Client: What surface of the target does the binder cover?

Consultant: A mostly helical, largely nonpolar patch, with charged residues at its edges, on a bacterial carboxymuconolactone decarboxylase family protein. The structures and binding outcomes here are all computed, with no measured affinities behind them.

Client: The target sequence is MTPAAPGRPDQPLQVGGGRTSIGDVAPKLAELTDDVLFADVWNREGLAARDRSLITVAALVAGGDAQQLRFHLGRAVENGVEPSELIEAITHLAFYTGWPKAMTAIGVAREVLADDER

The starting design, an 83-residue minibinder with three helices, is SLYAMAEKAMEKWRESGAGVNPTLEEVKEQIRDVKAFKREAEKLLRKAEADGDEEAAFEYEQIASNFEDDLAEYRAKRAELEQ

A model of the two together, with the target as the first chain:
């Protein structure tokens, strides 16, 4: 399946969600991921989607999770974060999460920015 | 400034094309960068202490400590790549 419909607040499915990743192995976890996390939590009042993307990127940088970071850097752009703001965020985080993880994140961000430049 | 040094290093790393799997030479370069950052943080710490600026001293002490942890992590990676 090509990417799901754009991530409007009331959309039930998102690209890179549970069903496309693990639906064949863990259908209940996929359901919770898609229907609770992406369709509900991400759309909850009280924190804008842009801010949710920034804190999600921060957590993934700190954890060193390059695969999920690729997805969430793209989602952050879709949610209104500029690519330059993502670089600034990673630069800021180098002082808190550590330079090795920040340098890994810069490598991932370069891949994401190169895709955006096509 | 420390931020300016950090920003230049980030740009260098991004332009180099290094990804999640840095080479031995890239790890050595990162060690050199972080050593310079730590020295600058320690200089700023000494100035903050001399000025009686307890908040700044606390912050620079933590930053310098974090860079020392970073050096330990990079040195372990360097040793791994040298095997």
């Amino acid at each position: 399946m090509t990417p799901a419909a754009p991530g409007r607040p009331d959309q039930p499915l998102q690209v890179g969600g549970g069903r496309t990743s693990i639906g064949d192995v863990a259908p209940k976890l996929a359901e919770l991921t898609d229907d609770v996390l992406f369709a509900d939590v991400w759309n909850r009042e009280g924190l804008a989607a842009r801010d949710r993307s920034l804190i999600t990127v921060a957590a993934l940088v700190a954890g060193g999770d390059a695969q999920q970071l690729r997805f969430h850097l793209g989602r952050a752009v879709e949610n209104g974060v500029e690519p330059s703001e993502l670089i600034e965020a990673i630069t800021h985080l180098a002082f808190y999460t550590g330079w090795p993880k920040a340098m890994t994140a810069i490598g991932v961000a370069r891949e994401v920015l190169a895709d955006d430049e096509r | 400034s420390l931020y300016a040094m950090a920003e230049k290093a980030m740009e260098k790393w991004r332009e180099s094309g290094a990804g999640v799997n840095p080479t031995l030479e890239e790890v050595k370069e990162q060690i050199r960068d972080v050593k310079a950052f730590k020295r600058e943080a320690e200089k700023l710490l000494r100035k903050a202490e001399a000025d009686g600026d307890e908040e700044a001293a606390f912050e620079y002490e933590q930053i310098a400590s974090n860079f020392e942890d970073d050096l330990a992590e990079y040195r372990a990676k360097r040793a791994e790549l040298e095997q």

Would the binder mutations Q30F and D70S together be a gain or a loss?

Consultant: A predicted gain, so both carry forward. In helix 2, F30 offers the target's M103 a nonpolar ring in place of an amide. In helix 3, S70 keeps the hydrogen bond to the target's W99 backbone and the contact with P100, while packing less widely than aspartate. Removing a charge from these nonpolar surroundings may help, though either mutation could be responsible.

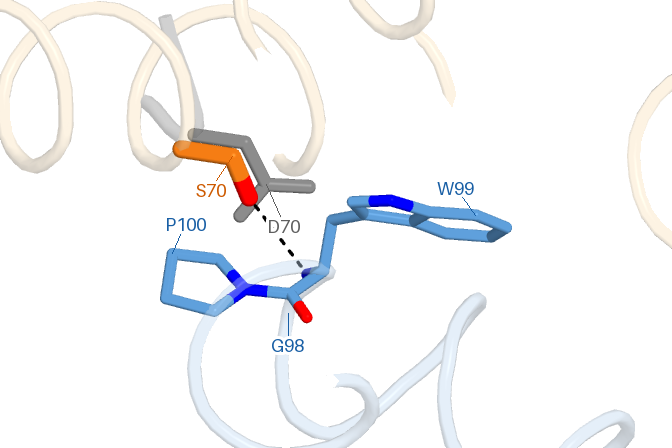
D70S beside the target's G98, W99 and P100, with the old side chain gray, the new one orange and target residues blue. The close-ups each come from a single predicted structure, whose polar contacts are dashed; only those that persist from model to model count as bonds in the text.

Client: Does the E15H, V20M, S70D mutant help or hurt?

Consultant: It hurts predicted binding. Position 15, in helix 1, loses its backbone hydrogen bond to the target's R110, while loop residue M20 meets G107 and V108 as valine does. D70 brings the charge back, and the binder's A9 and R14 lose contact with W99 and I106, respectively.

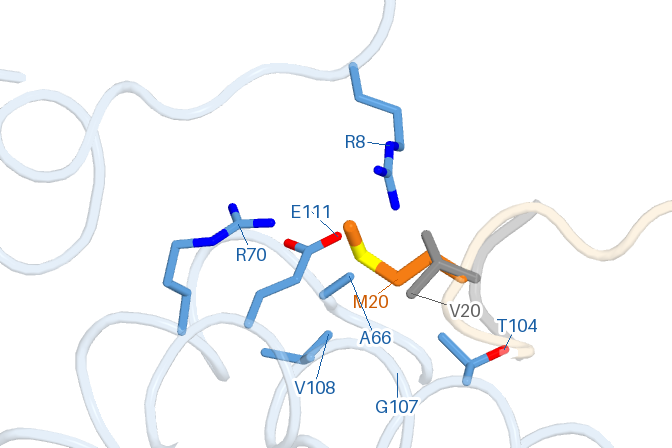
V20M near the target's T104, G107, V108 and E111.

Client: Is A6F, E7N, E15S an upgrade over the best design so far?

Consultant: No, it's a large predicted downgrade, with no reliable placement on the target. These all lie in helix 1, where A6 nestles against the target's F95 and W99. Phenylalanine may be too bulky there, outweighing any relief from removing E7's charge near the target's E88.

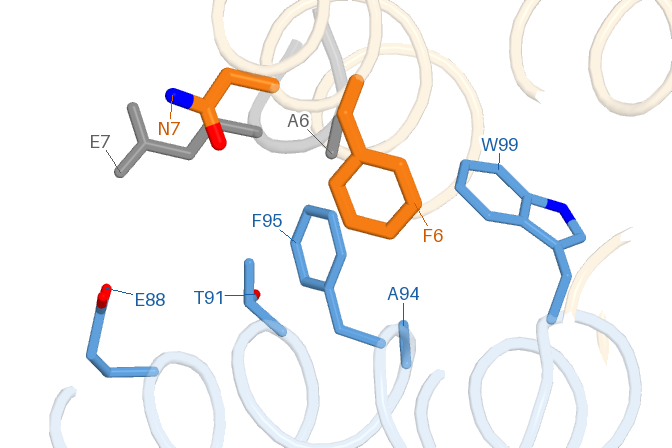
A6F and E7N near the target's E88, T91, F95 and W99.

Client: Would you expect G17W, F30L and N66I to destabilise the complex?

Consultant: Yes, it is likely to be severely destabilised, and the binding arrangement becomes uncertain. Before mutation, loop residue G17 grazes the target's R110, F30 rests against M103, and N66 in helix 3 brushes F95 and Y96. Lost glycine flexibility or altered packing could be to blame.

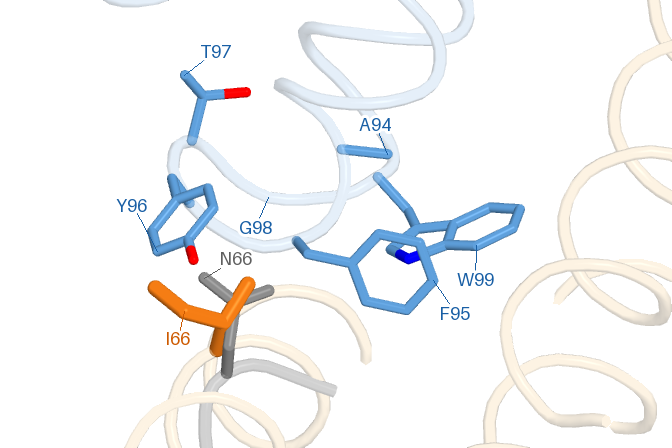
N66I beside the target's stretch from A94 to W99.

Client: Is the V20P, L45Y, Q62M mutant a stronger binder?

Consultant: No, it's predicted to be weaker. P20 keeps the target's G107 but loses V108. Positions 45 and 62, in helices 2 and 3, make no lasting target contact before or after, so the contacts cannot reveal their part.

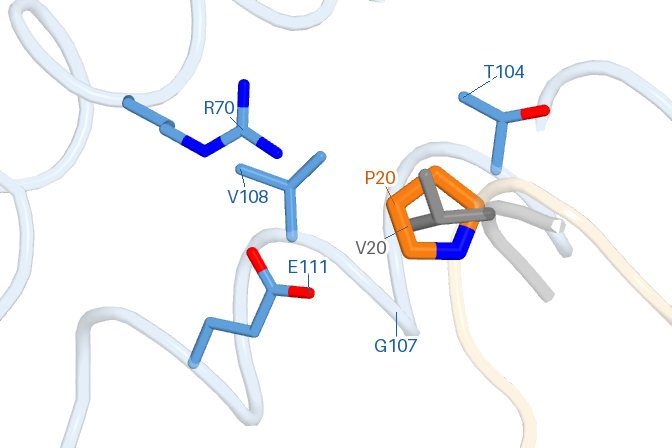
V20P near the target's T104, G107, V108 and E111.

Client: Compared with the best design so far, does Y3W, A6I, V20T improve binding?

Consultant: No, predicted binding declines sharply. In helix 1, W3 extends beyond the target's F95 to E88, T91 and H92, and I6 still meets F95 and W99. But the more polar T20 only skims T104 and V108, and the binder's F67 loses F95. Extra bulk may disturb the fit around F95.

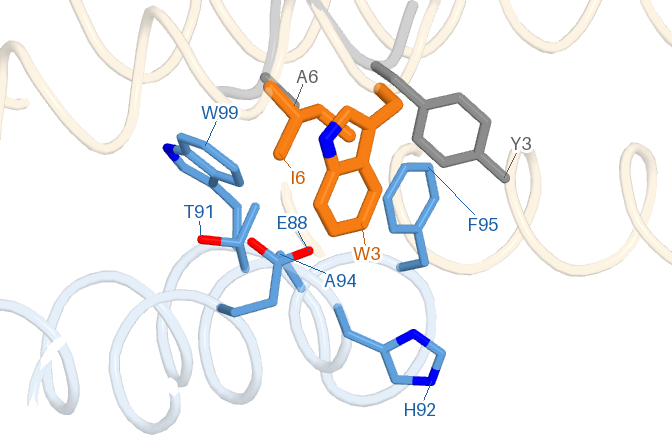
Y3W and A6I near the target's E88, T91, H92, F95 and W99.

Client: Would M10V, W13Y and R14I be a gain or a loss?

Consultant: Neither one, by prediction, so they are set aside. Along helix 1, the shorter V10 keeps the target's T91, W99 and I106 but gives up I90 and M103. Y13 adds W99 to its M103 contact, and I14 keeps I87 while trading I106 for R110. These shifts, with others elsewhere, seem to cancel.

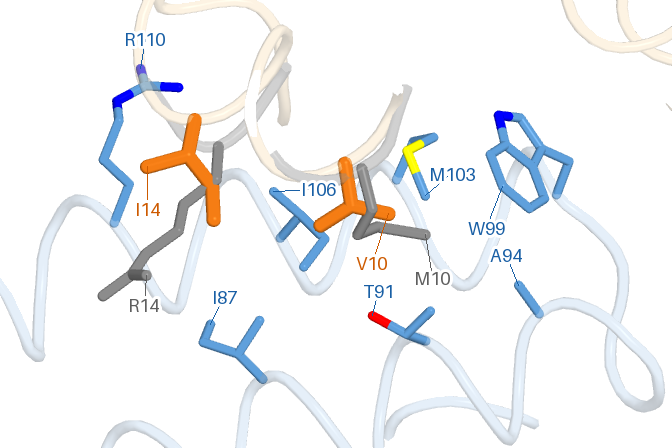
M10V and R14I near the target's I87, T91, W99, I106 and R110.

Client: Do Y3V, E7T and M10H help or hurt?

Consultant: They hurt badly in the prediction, which finds no dependable binding arrangement. Valine removes the ring that lies against the target's F95, and threonine removes the charge near E88. Histidine puts a polar ring where methionine sits among I90, W99, M103 and I106, plausibly a poor match.

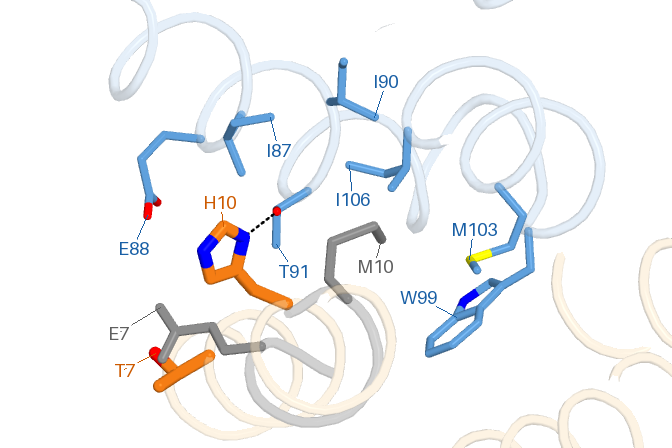
M10H and E7T near the target's E88, I90, T91, W99 and I106.

Client: Is E7K, M10V, W13Y an upgrade?

Consultant: Yes, a predicted upgrade, and it becomes the best design so far. K7 only lightly contacts the target's E88 and T91, but replaces a repelling charge with an attracting one. V10 retains T91, W99, M103 and I106, losing I90, while Y13 adds I106 to M103. Since M10V and W13Y give no net gain alongside R14I, the charge reversal is a plausible contributor, though it is never tested alone.

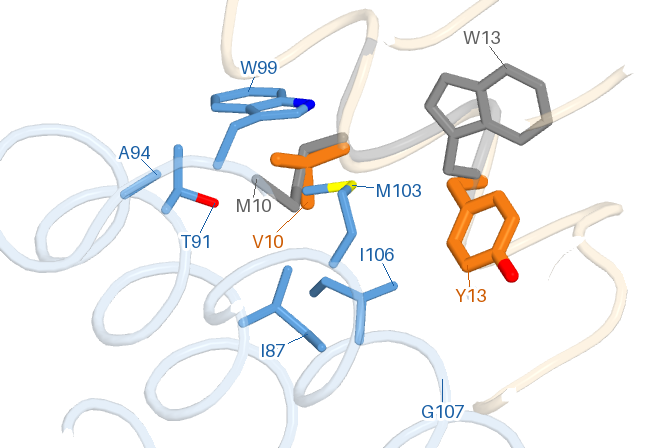
M10V and W13Y near the target's T91, W99, M103 and I106.

Client: Would you expect A6W, V20E and N66W to destabilise the complex?

Consultant: Yes, a large destabilisation is likely, and the binder has no convincing placement. Tryptophans replace the small A6, beside the target's F95 and W99, and N66, which now hydrogen-bonds to the Y96 and G98 backbone. E20 puts a charge where valine meets V108. Crowding and mismatched polarity are both possible causes.

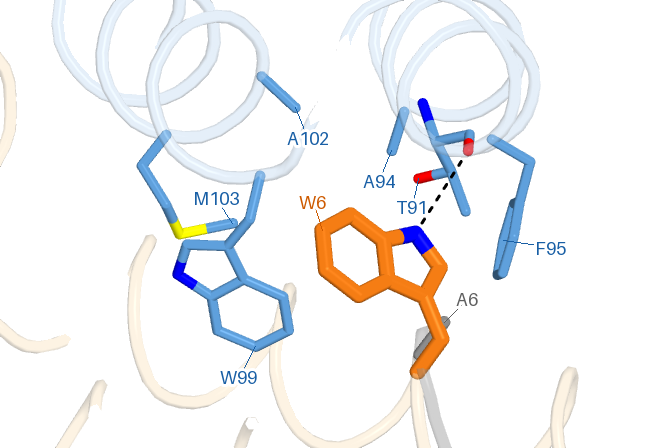
A6W near the target's T91, A94, F95 and W99.

Client: Is the R14I, A18G, V20P mutant a stronger binder?

Consultant: Yes, it's predicted to be stronger, and all three carry forward. I14 packs against the target's I87, I106 and R110, giving up a backbone hydrogen bond to R110 but removing a like charge near R118. In the loop, G18 gains a backbone hydrogen bond to R110, and P20 reaches G107 and E111 as well as V108. Some helix 1 packing is lost. R14I and V20P appear in earlier mutants that bring no gain, so their value may depend on their neighbours.

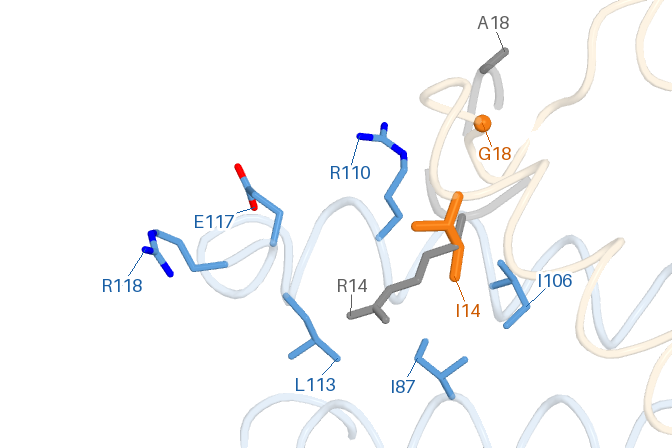
R14I and A18G near the target's I87, I106, R110 and R118.

Client: Compared with the best design so far, do L2F and Y3H improve binding?

Consultant: No, predicted binding declines. F2 meets the target's F95 as leucine does. H3, however, loses tyrosine's hydrogen bond to E88 and its packing against E88, T91 and F95. The salt bridge that the binder's K7 now makes with E88 also goes, suggesting that tyrosine steadies this end of helix 1.

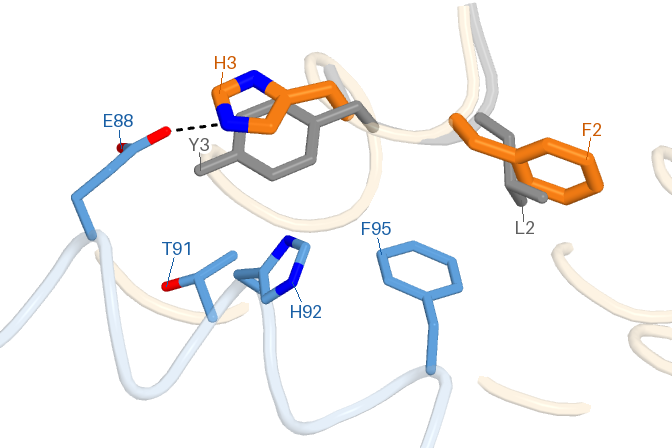
Y3H and L2F near the target's E88, T91, H92 and F95.

Client: Would R39A, Q62M and D69R be a gain or a loss?

Consultant: Neither is predicted, so the design stays as it is. These positions in helices 2 and 3 make no persistent target contact with either set of side chains.

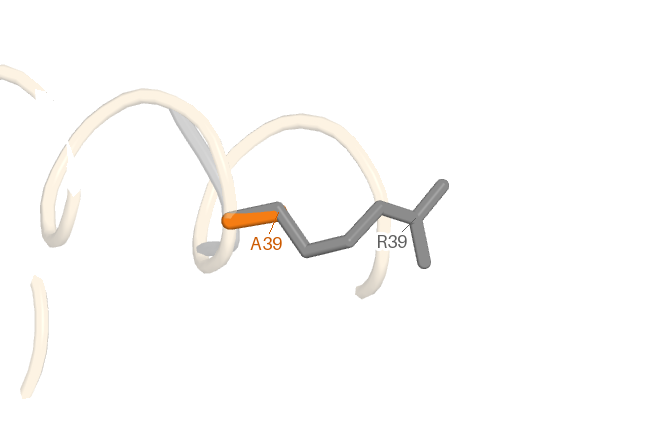
R39A, with no target residue close enough to draw.

Client: Do Y3L, G19N and I63L help or hurt?

Consultant: They hurt predicted binding greatly. L3 just grazes the target's F95 and cannot supply tyrosine's hydrogen bond to E88. Loop position 19 remains in light contact, and L63 in helix 3 keeps F95. Contacts also shift elsewhere: the binder's V10 loses T91, and G17 loses its backbone hydrogen bond to R110. Losing tyrosine is again a likely factor.

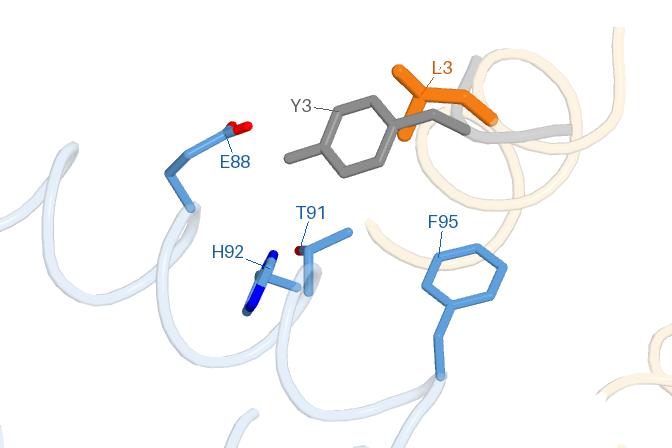
Y3L near the target's E88, T91, H92 and F95.

Client: Is K12E with A72V an upgrade?

Consultant: No, it's a predicted sideways move and is not kept. Neither position, in helices 1 and 3, engages the target before or after, which probably explains why even a charge reversal matters so little.

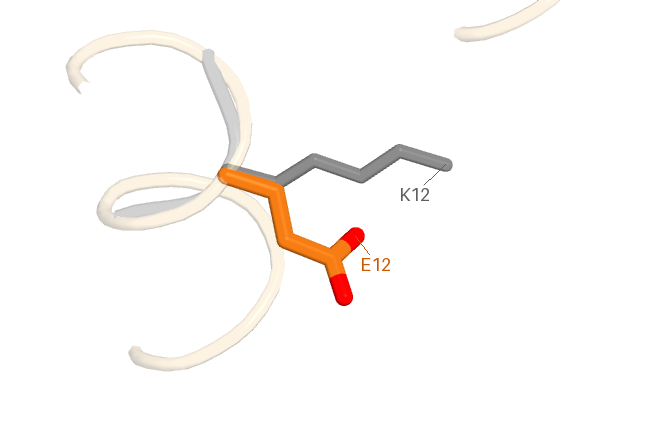
K12E, with no target residue near enough to show.

Client: Would you expect E15A, L45H and Q62M to destabilise the complex?

Consultant: No, its stability likely stays the same, and they are dropped. In this design, none of these positions holds a lasting target contact, mutated or not.

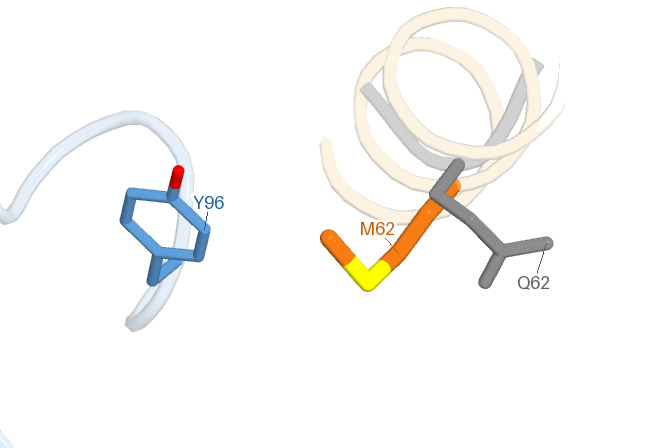
Q62M near the target's Y96.

Client: Which design comes out best overall?

Consultant: The one combining E7K, M10V, W13Y, R14I, A18G, V20P, Q30F and D70S. It is predicted to bind far better than the start, with a confidently modelled interface. Its sequence is SLYAMAKKAVEKYIESGGGPNPTLEEVKEFIRDVKAFKREAEKLLRKAEADGDEEAAFEYEQIASNFEDSLAEYRAKRAELEQ

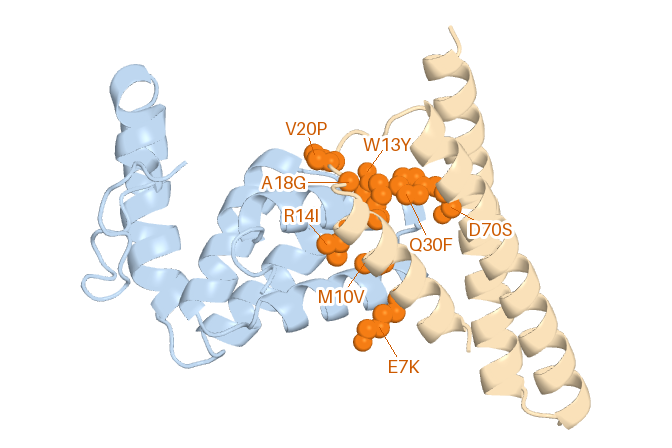
The whole final complex, with the target pale blue, the binder pale orange and side chains that differ from the start as orange spheres.

Client: What does this target want from a binder?

Consultant: The predictions favor nonpolar cover for the target's F95, W99, M103 and I106. The binder's L2, I63 and F67 meet F95, while V34, F37 and Y74 meet W99, with a small A6 touching both. Y13 and F30 set aromatic rings against M103, and the aliphatic V10 and I14 cover I106.

Around that core, they favor Y3 and a positive K7 facing the target's E88, loop glycines at 17 and 18 whose backbones bond to R110, and P20 against G107 and V108. Small, uncharged polar residues, N66 and S70, suit the backbone of the target's Y96 and W99.

They disfavor bulk at binder position 6, replacing Y3 or N66, and polar side chains at 10 or 20, although all of this evidence comes from combined mutations. Changing only positions that do not contact the target brings no predicted gain.